Designing a minibinder against a phage major capsid protein

Target sequence: MAVIKEKDFENNQKLAELKLEADDLGIDYAKNIGLQNLQKKIDGAKGEKAKAKEMKPKKLTDAQVSKLKATSLSKVRIVNMNKENASATTVFSGVHNMKIDLARVIPLNMDIALEEALIQDVEKRMMLIPEAIIGKNGSPTGNFKFVEVPEYAVVRL

Starting binder sequence: GNVTMHDLYSREERRVVDELLERFIQDGVRDPRLREDPRRAMRALRREYERRLGGKRFSKLQLRFFKANFRQAIELIEYRRRRAAQQ

Predicted complex (target, then binder):
């Protein structure tokens, strides 16, 4: 299934990579900066490499480490395991904190690059399925319990 | 801290949101009138959320996520319609 966001996912992947690179270089940029403008800032900063080397932070704060992990991209395929929702073509995900503000409409059954924070948001989702209770003699008791199983399978590529 | 859609919405709330947005995408691909007035579409979705959840309204942060995902759903509808017209 082709998703309207395939090109937007590719552009978002590039933008996320450039934002990580810009953060490494200590570059300030607007949250809504476009791909081309961010690339220009990075290219300019690379021409000043000697100066940037002297000004690099010596260690990352806990918040910077958390942001870097949350925005790192992984190749995944997300598969819907919920038979009651078998016709779904997307899953909606979002993460918000003081450092990141991400929301994606994520295509199902497609190989995509996705931020780790959003992958984890989807991975946490569970559904309840009934499981028959089996007696000591191996026969069903007629009772059942509900167990949690993953609603989505995240296949890491 | 971190607030994820999983943490912010109960299982039932998230199920309703997912169903509402998926139906909106599917209907919007078939009928362009649904996205001509996105404010009206948003009000209808919010009303249906409240109806399914016994009158419970979105919290401020829930609504922030819902609006962001609604905007992406509109972009997806537009993309799918353009691809269909090019075949």
């Amino acid at each position: 299934m082709a998703v309207i966001k395939e090109k937007d996912f590719e552009n978002n992947q590039k933008l996320a990579e450039l934002k990580l690179e810009a953060d490494d270089l200590g570059i300030d940029y607007a949250k809504n900066i476009g791909l081309q403008n961010l690339q220009k800032k990075i290219d300019g900063a690379k021409g000043e490499k000697a100066k940037a080397k002297e000004m690099k932070p010596k260690k990352l704060t806990d918040a910077q480490v958390s942001k870097l992990k949350a925005t790192s991209l992984s190749k995944v395929r997300i598969v819907n395991m919920n038979k009651e929702n078998a016709s779904a073509t997307t899953v909606f995900s979002g993460v918000h904190n003081m450092k990141i503000d991400l929301a994606r409409v994520i295509p199902l059954n497609m190989d995509i690059a996705l931020e780790e924070a959003l992958i984890q948001d989807v991975e946490k989702r569970m559904m309840l399925i009934p499981e028959a209770i089996i007696g000591k003699n191996g026969s069903p008791t007629g009772n059942f319990k509900f167990v949690e199983v993953p609603e989505y399978a995240v296949v890491r590529l | 801290g971190n607030v994820t859609m999983h943490d912010l919405y109960s299982r039932e709330e998230r199920r309703v949101v997912d169903e509402l947005l998926e139906r909106f995408i599917q209907d919007g691909v078939r009928d362009p009138r649904l996205r001509e007035d996105p404010r009206r579409a948003m009000r209808a979705l919010r009303r249906e959320y409240e109806r399914r959840l016994g009158g419970k309204r979105f919290s401020k942060l829930q609504l922030r996520f819902f609006k962001a995902n609604f905007r992406q759903a509109i972009e997806l509808i537009e993309y799918r319609r353009r691809r269909a017209a090019q075949q």

All structures and binding effects described here are computed predictions, not laboratory measurements.

1. The first parent is the starting binder. How does it respond to H6K/E75F/R80T, in its N-terminal loop and helix 4? Predicted binding is far weaker, so the edits are dropped. In the parent, H6 packs against target K124 and R125, R80 hydrogen-bonds to target T89, and E75 has no stable contact. Lysine may be unwelcome beside two positive residues, and threonine may be too short to reach T89, but the variant cannot be placed reliably and no single edit can be blamed.

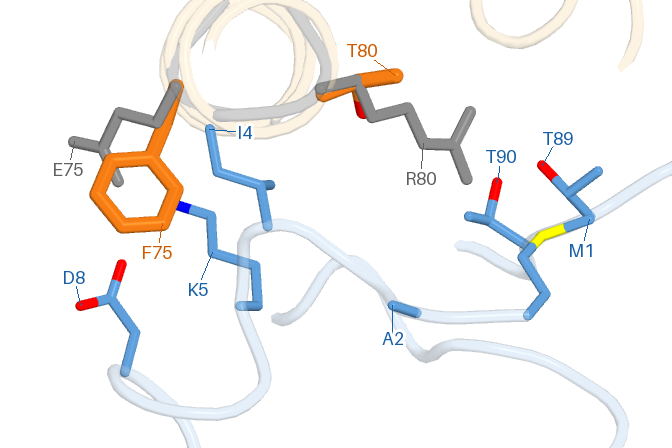
E75F and R80T overlaid on the parent's pose near target M1, I4, T89 and T90, with old side chains gray, new ones orange and target residues blue. Dashes in these pictures mark polar contacts in a single prediction; the text goes by what most predictions agree on, which may be fewer bonds.

2. What does R14W/E22W/N69K do across helices 1 and 4? The variant ranks far worse, and its placement is uncertain. The parent's R14 forms a salt bridge with target E151, E22 hydrogen-bonds to target T89 and T90, and N69 rests on target F92. Tryptophan can reproduce neither the salt bridge nor glutamate's ability to accept hydrogen bonds, which may contribute.

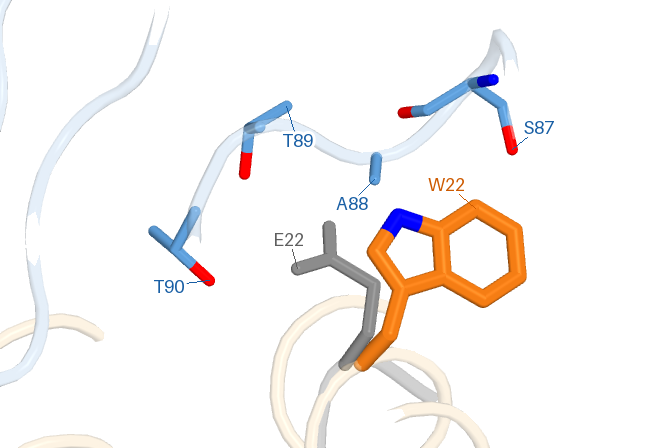
E22W overlaid on the parent's pose, beside target S87, A88, T89 and T90.

3. How does helix 1 fare with R11Y/R14V/E22I? Predicted affinity decreases, and the model finds no convincing binding position. Besides replacing R14 and E22, this round removes R11, which hydrogen-bonds to the backbone of target M126 and pairs with target E148. Uncharged, largely hydrophobic side chains seem a poor trade for these polar links.

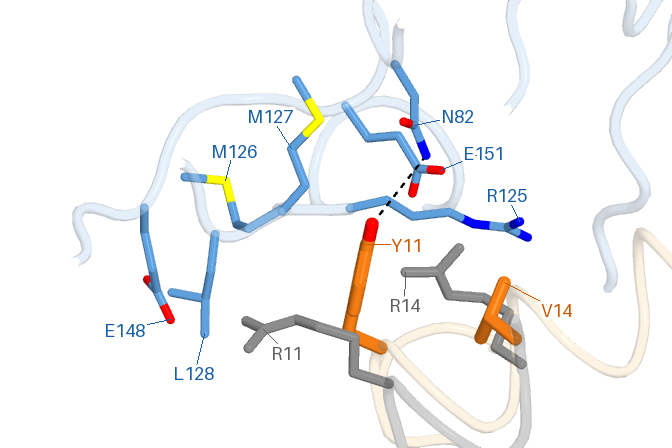
R11Y and R14V with target R125, M126, E148 and E151.

4. What follows from R64T/Q72W/L76E, all in helix 4? This is a poorer predicted binder, with no dependable pose. In the parent, R64 touches target H96 and pairs with D101, Q72 lies against target R104 and V105, and L76 meets target V3. Added bulk at 72 or a charge in place of a hydrophobic contact at 76 could be responsible, but their effects cannot be separated.

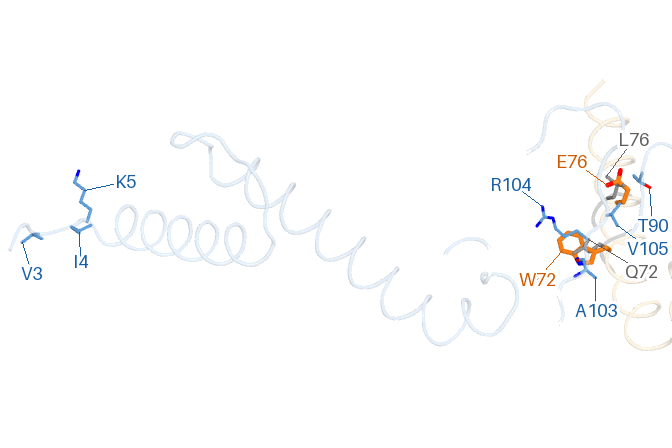
Q72W and L76E with target V3, A103, R104 and V105.

5. What is the effect of L61D in helix 4? Predicted binding is about the same, and the parent stays. L61 packs on target H96, whereas the shorter, charged aspartate makes no lasting contact. That leucine contact appears to contribute little.

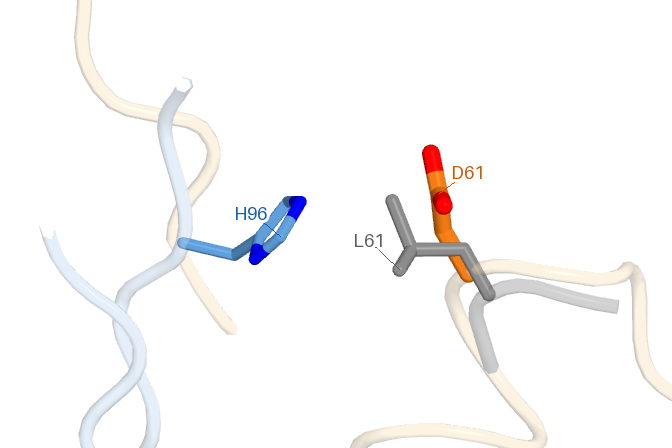
L61D beside target H96.

6. Where does R14F alone leave the design? It is predicted to bind worse, and its position on the target is unclear. R14 lies against target R125, a like charge, but also pairs with E151. Phenylalanine removes both the possible repulsion and the salt bridge, so the result suggests that arginine is worth having on balance.

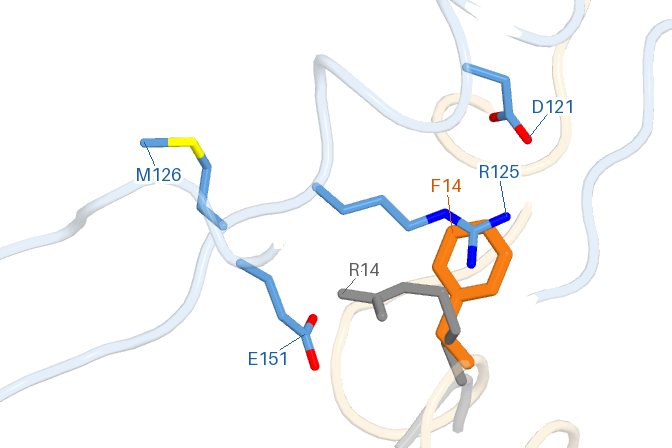
R14F with target D121, R125, M126 and E151.

7. How does V3L, in the binder's N-terminal loop, compare? The ranking is essentially unchanged, and the edit is not kept. Either residue makes a backbone-to-backbone hydrogen bond with target H96, which plausibly explains why the side chain can vary. Binder M5 loses its packing on target G94 at no apparent cost.

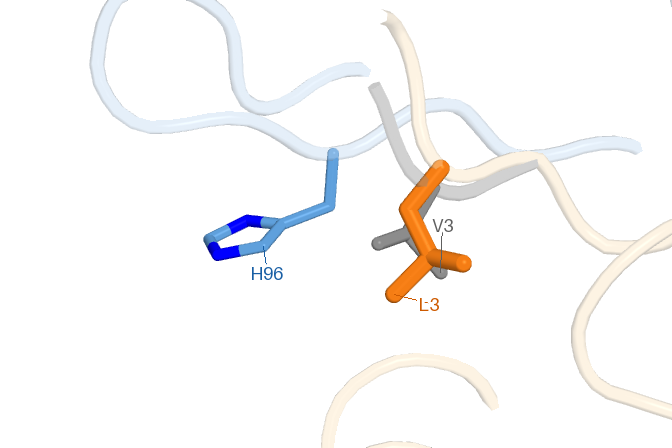
V3L beside target H96.

8. What comes of M5W/R14Y/Q72N, spread over the loop and helices 1 and 4? Predicted binding is weaker, with no trustworthy pose. The parent's M5 lies along target F92, S93 and G94, where tryptophan might be too bulky, and asparagine has less reach than Q72 toward target R104 and V105. Losing R14 could also suffice, as round 6 suggests.

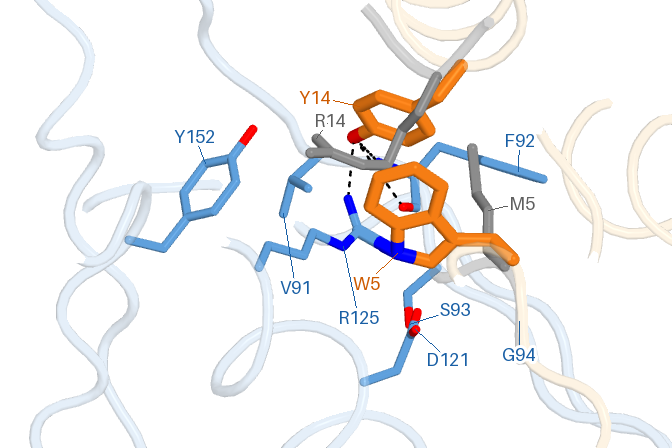
M5W and R14Y with target F92, S93, G94, D121 and R125.

9. What happens with N69F in helix 4? Predicted affinity increases greatly, and this variant becomes the parent. N69 touches only target F92, while F69 packs on F92, S93, A103 and R104. The large nonpolar ring probably fills space between these strands that a small amide leaves open. Binder E22 also gains contacts with target T89 and T90, though M5 loses its packing on target S93 and G94.

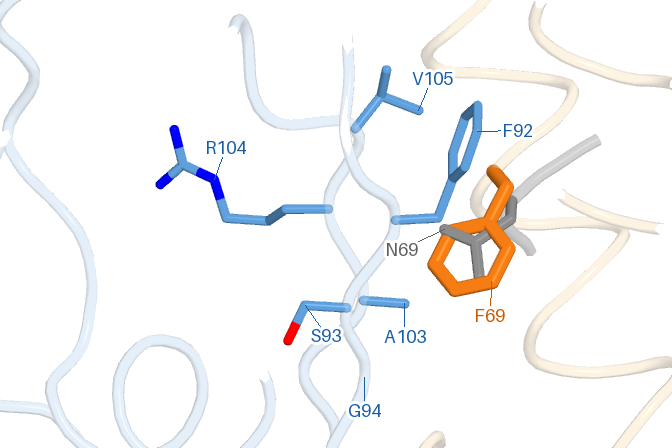
N69F with target F92, S93, G94, A103, R104 and V105.

10. With F69 in place, how does R14W rank? Far worse, so R14 stays. The tryptophan packs on target F92, giving up arginine's contacts with R125 and E151. Binder V3 and M5 gain some packing, but T4 loses its contacts with target V95 and D121. Extra hydrophobic contact apparently cannot make up for the salt bridge and the disturbed loop.

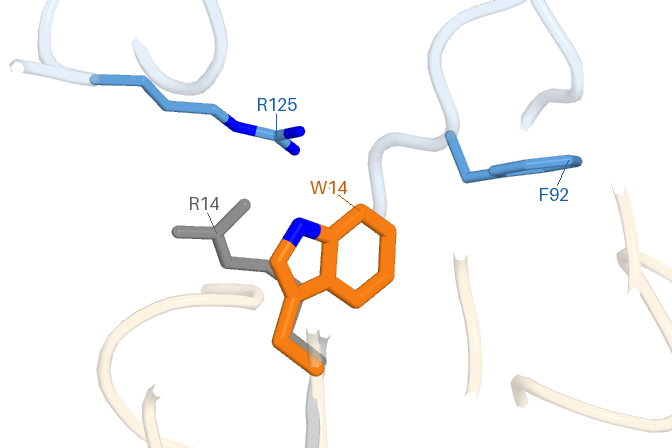
R14W with target F92 and R125, the parent overlaid on the new pose.

11. What does H6Y/D18E/Q72E bring to the loop and helices 1 and 4? Predicted binding is stronger, and all three edits enter the parent. Y6 keeps histidine's contacts with target D121 and K124, adding packing on R125 and a hydrogen bond to the M126 backbone. D18 only grazes target F92 and Y152, whereas the longer E18 packs on F92 and forms a salt bridge with R125. E72 stays against target R104 and V105, trading a hydrogen bond with the A103 backbone for one with the M1 backbone. Each could help, but none is tested alone.

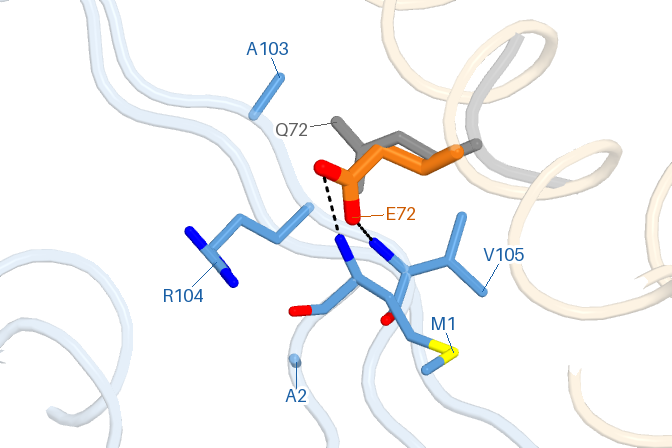
Q72E with target M1, A2, A103, R104 and V105.

12. How does the design take the charge reversal E18K in helix 1? It is predicted to bind much worse, so E18 is retained. Lysine still packs on target F92 but cannot form the salt bridge with R125. Binder R14 also loses its pairing with target E151, and E22 loses contacts at target A88 and T89. A negative charge here probably helps helix 1 settle beside R125, especially with the positive R14 nearby.

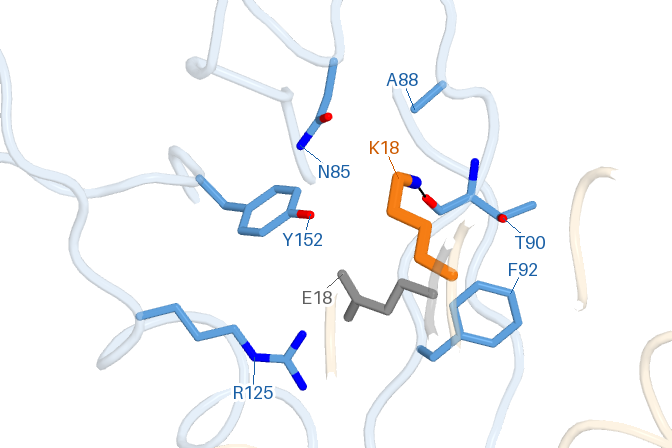
E18K with target T90, F92, R125 and Y152.

13. What is the result of R14K/L21I/F69A in helices 1 and 4? The variant is a much poorer predicted binder. K14 only brushes target R125 and has no salt bridge with E151, while I21 touches target V105 instead of F92. A69 reaches only F92, whereas the parent's ring extends to S93, A103, R104 and V105. Losing the ring is a likely cause, although the other edits may share in it.

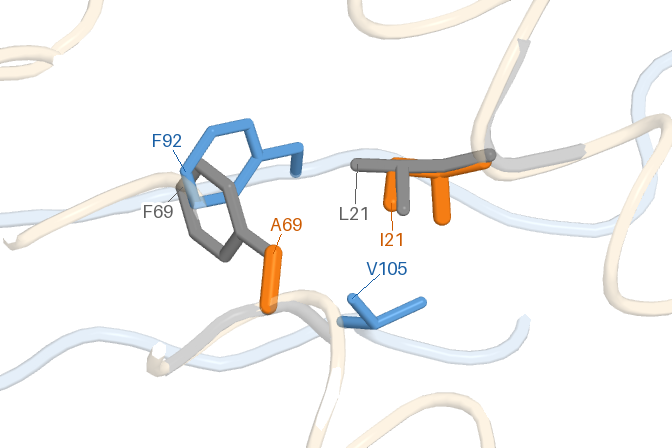
F69A and L21I with target F92 and V105, the parent overlaid on the new pose.

14. What does R64S do in helix 4? Predicted affinity holds about level, and the parent is kept. Serine gives up both the packing on target H96 and the salt bridge with D101. These contacts seem dispensable, which also suggests that losing R64 was not the main problem in round 4.

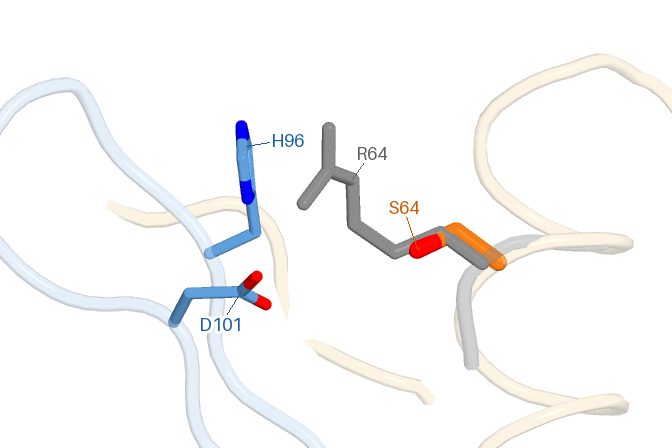
R64S with target H96 and D101.

15. And F65L, one position along? Predicted binding is far weaker, so F65 remains. Phenylalanine spans target G94, V95 and H96, but leucine touches only G94. Binder M5 and R11 gain polar contacts, while E22 loses contacts with target A88 and T89. Hydrophobicity alone seems insufficient here: a broad, flat ring probably covers the strand better and steadies the whole binder.

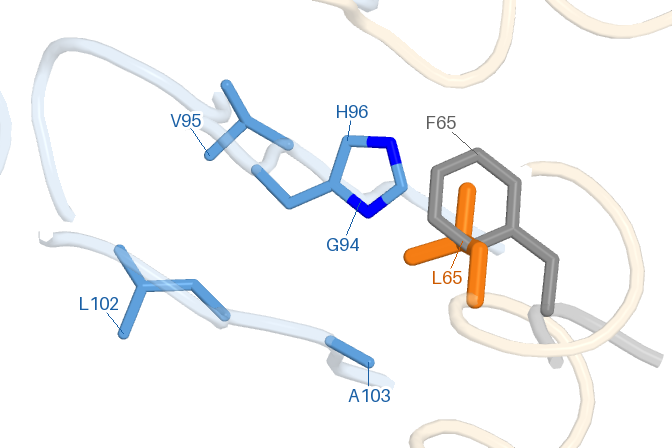
F65L with target G94, V95, H96, L102 and A103.

16. How does M5Y/F69S/E75D fare in the loop and helix 4? It ranks worse and is set aside. Y5 keeps the backbone hydrogen bond to target G94 and extends its packing from F92 to S93, G94 and R125. S69, however, touches only target F92, and position 75 makes only glancing contact before and after. Binder R11 also loses its bond to target M126. Gains elsewhere apparently do not offset the missing ring at 69.

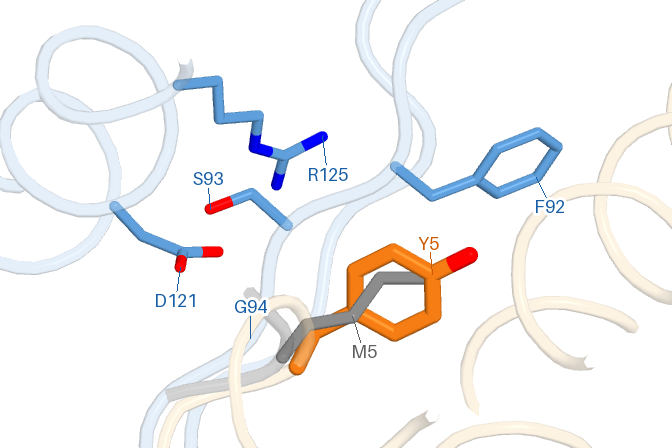
M5Y with target F92, S93, G94, D121 and R125.

17. What about L61Y/F69N/E75F in helix 4? Predicted affinity decreases sharply, and the parent stands. Y61 packs on target H96 as leucine does, and F75 finds new contacts with target I4 and F9. N69 again reaches only target F92, and binder E22 and E72 lose hydrogen bonds to the backbones of target T90 and V105, respectively. Given round 9, undoing F69 is the likeliest explanation.

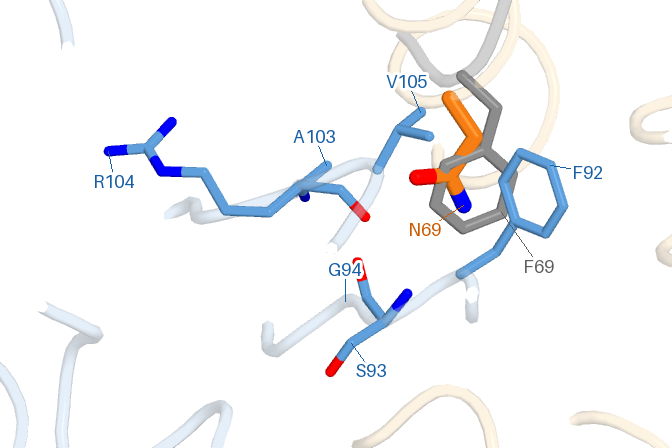
F69N with target F92, S93, G94, A103, R104 and V105.

The best design overall is the parent from round 11, carrying H6Y/D18E/N69F/Q72E. It ranks far better than the starting binder, and its interface is predicted with confidence.

Final binder sequence: GNVTMYDLYSREERRVVEELLERFIQDGVRDPRLREDPRRAMRALRREYERRLGGKRFSKLQLRFFKAFFREAIELIEYRRRRAAQQ

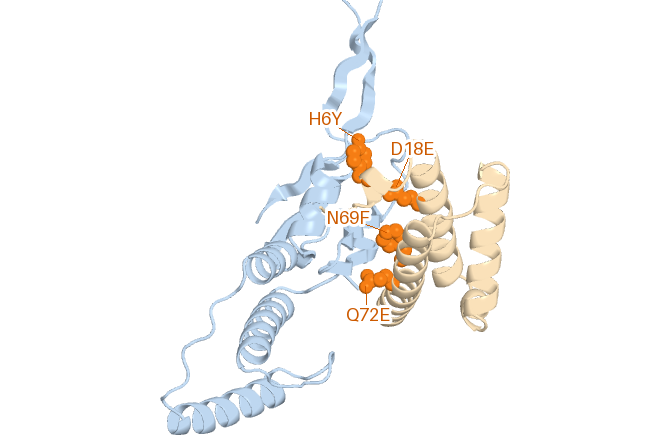
The whole final complex, with the target pale blue, the binder pale orange and side chains that differ from the start as orange spheres.

The predictions favor broad aromatic coverage of this target's strands: binder F65 over target G94 to H96, and binder F69 between target F92 and the stretch from A103 to V105. Binder M5, L21 and I25 add packing around target F92. Around target R125, the favored arrangement is glutamate at binder position 18, paired with it, and arginine at 14, paired with target E151. Binder Y6 and E72 are supported only as part of a combined edit.

The modelled interface also includes backbone hydrogen bonds from binder V3 and M5 to target H96 and G94, and hydrogen bonds from binder E22 to target T89 and T90, although E22 is never edited alone. Binder positions 3, 61 and 64 tolerate the single edits tried. The predictions argue against smaller side chains at 65 or 69, aromatic replacements for R14, and a positive charge at 18.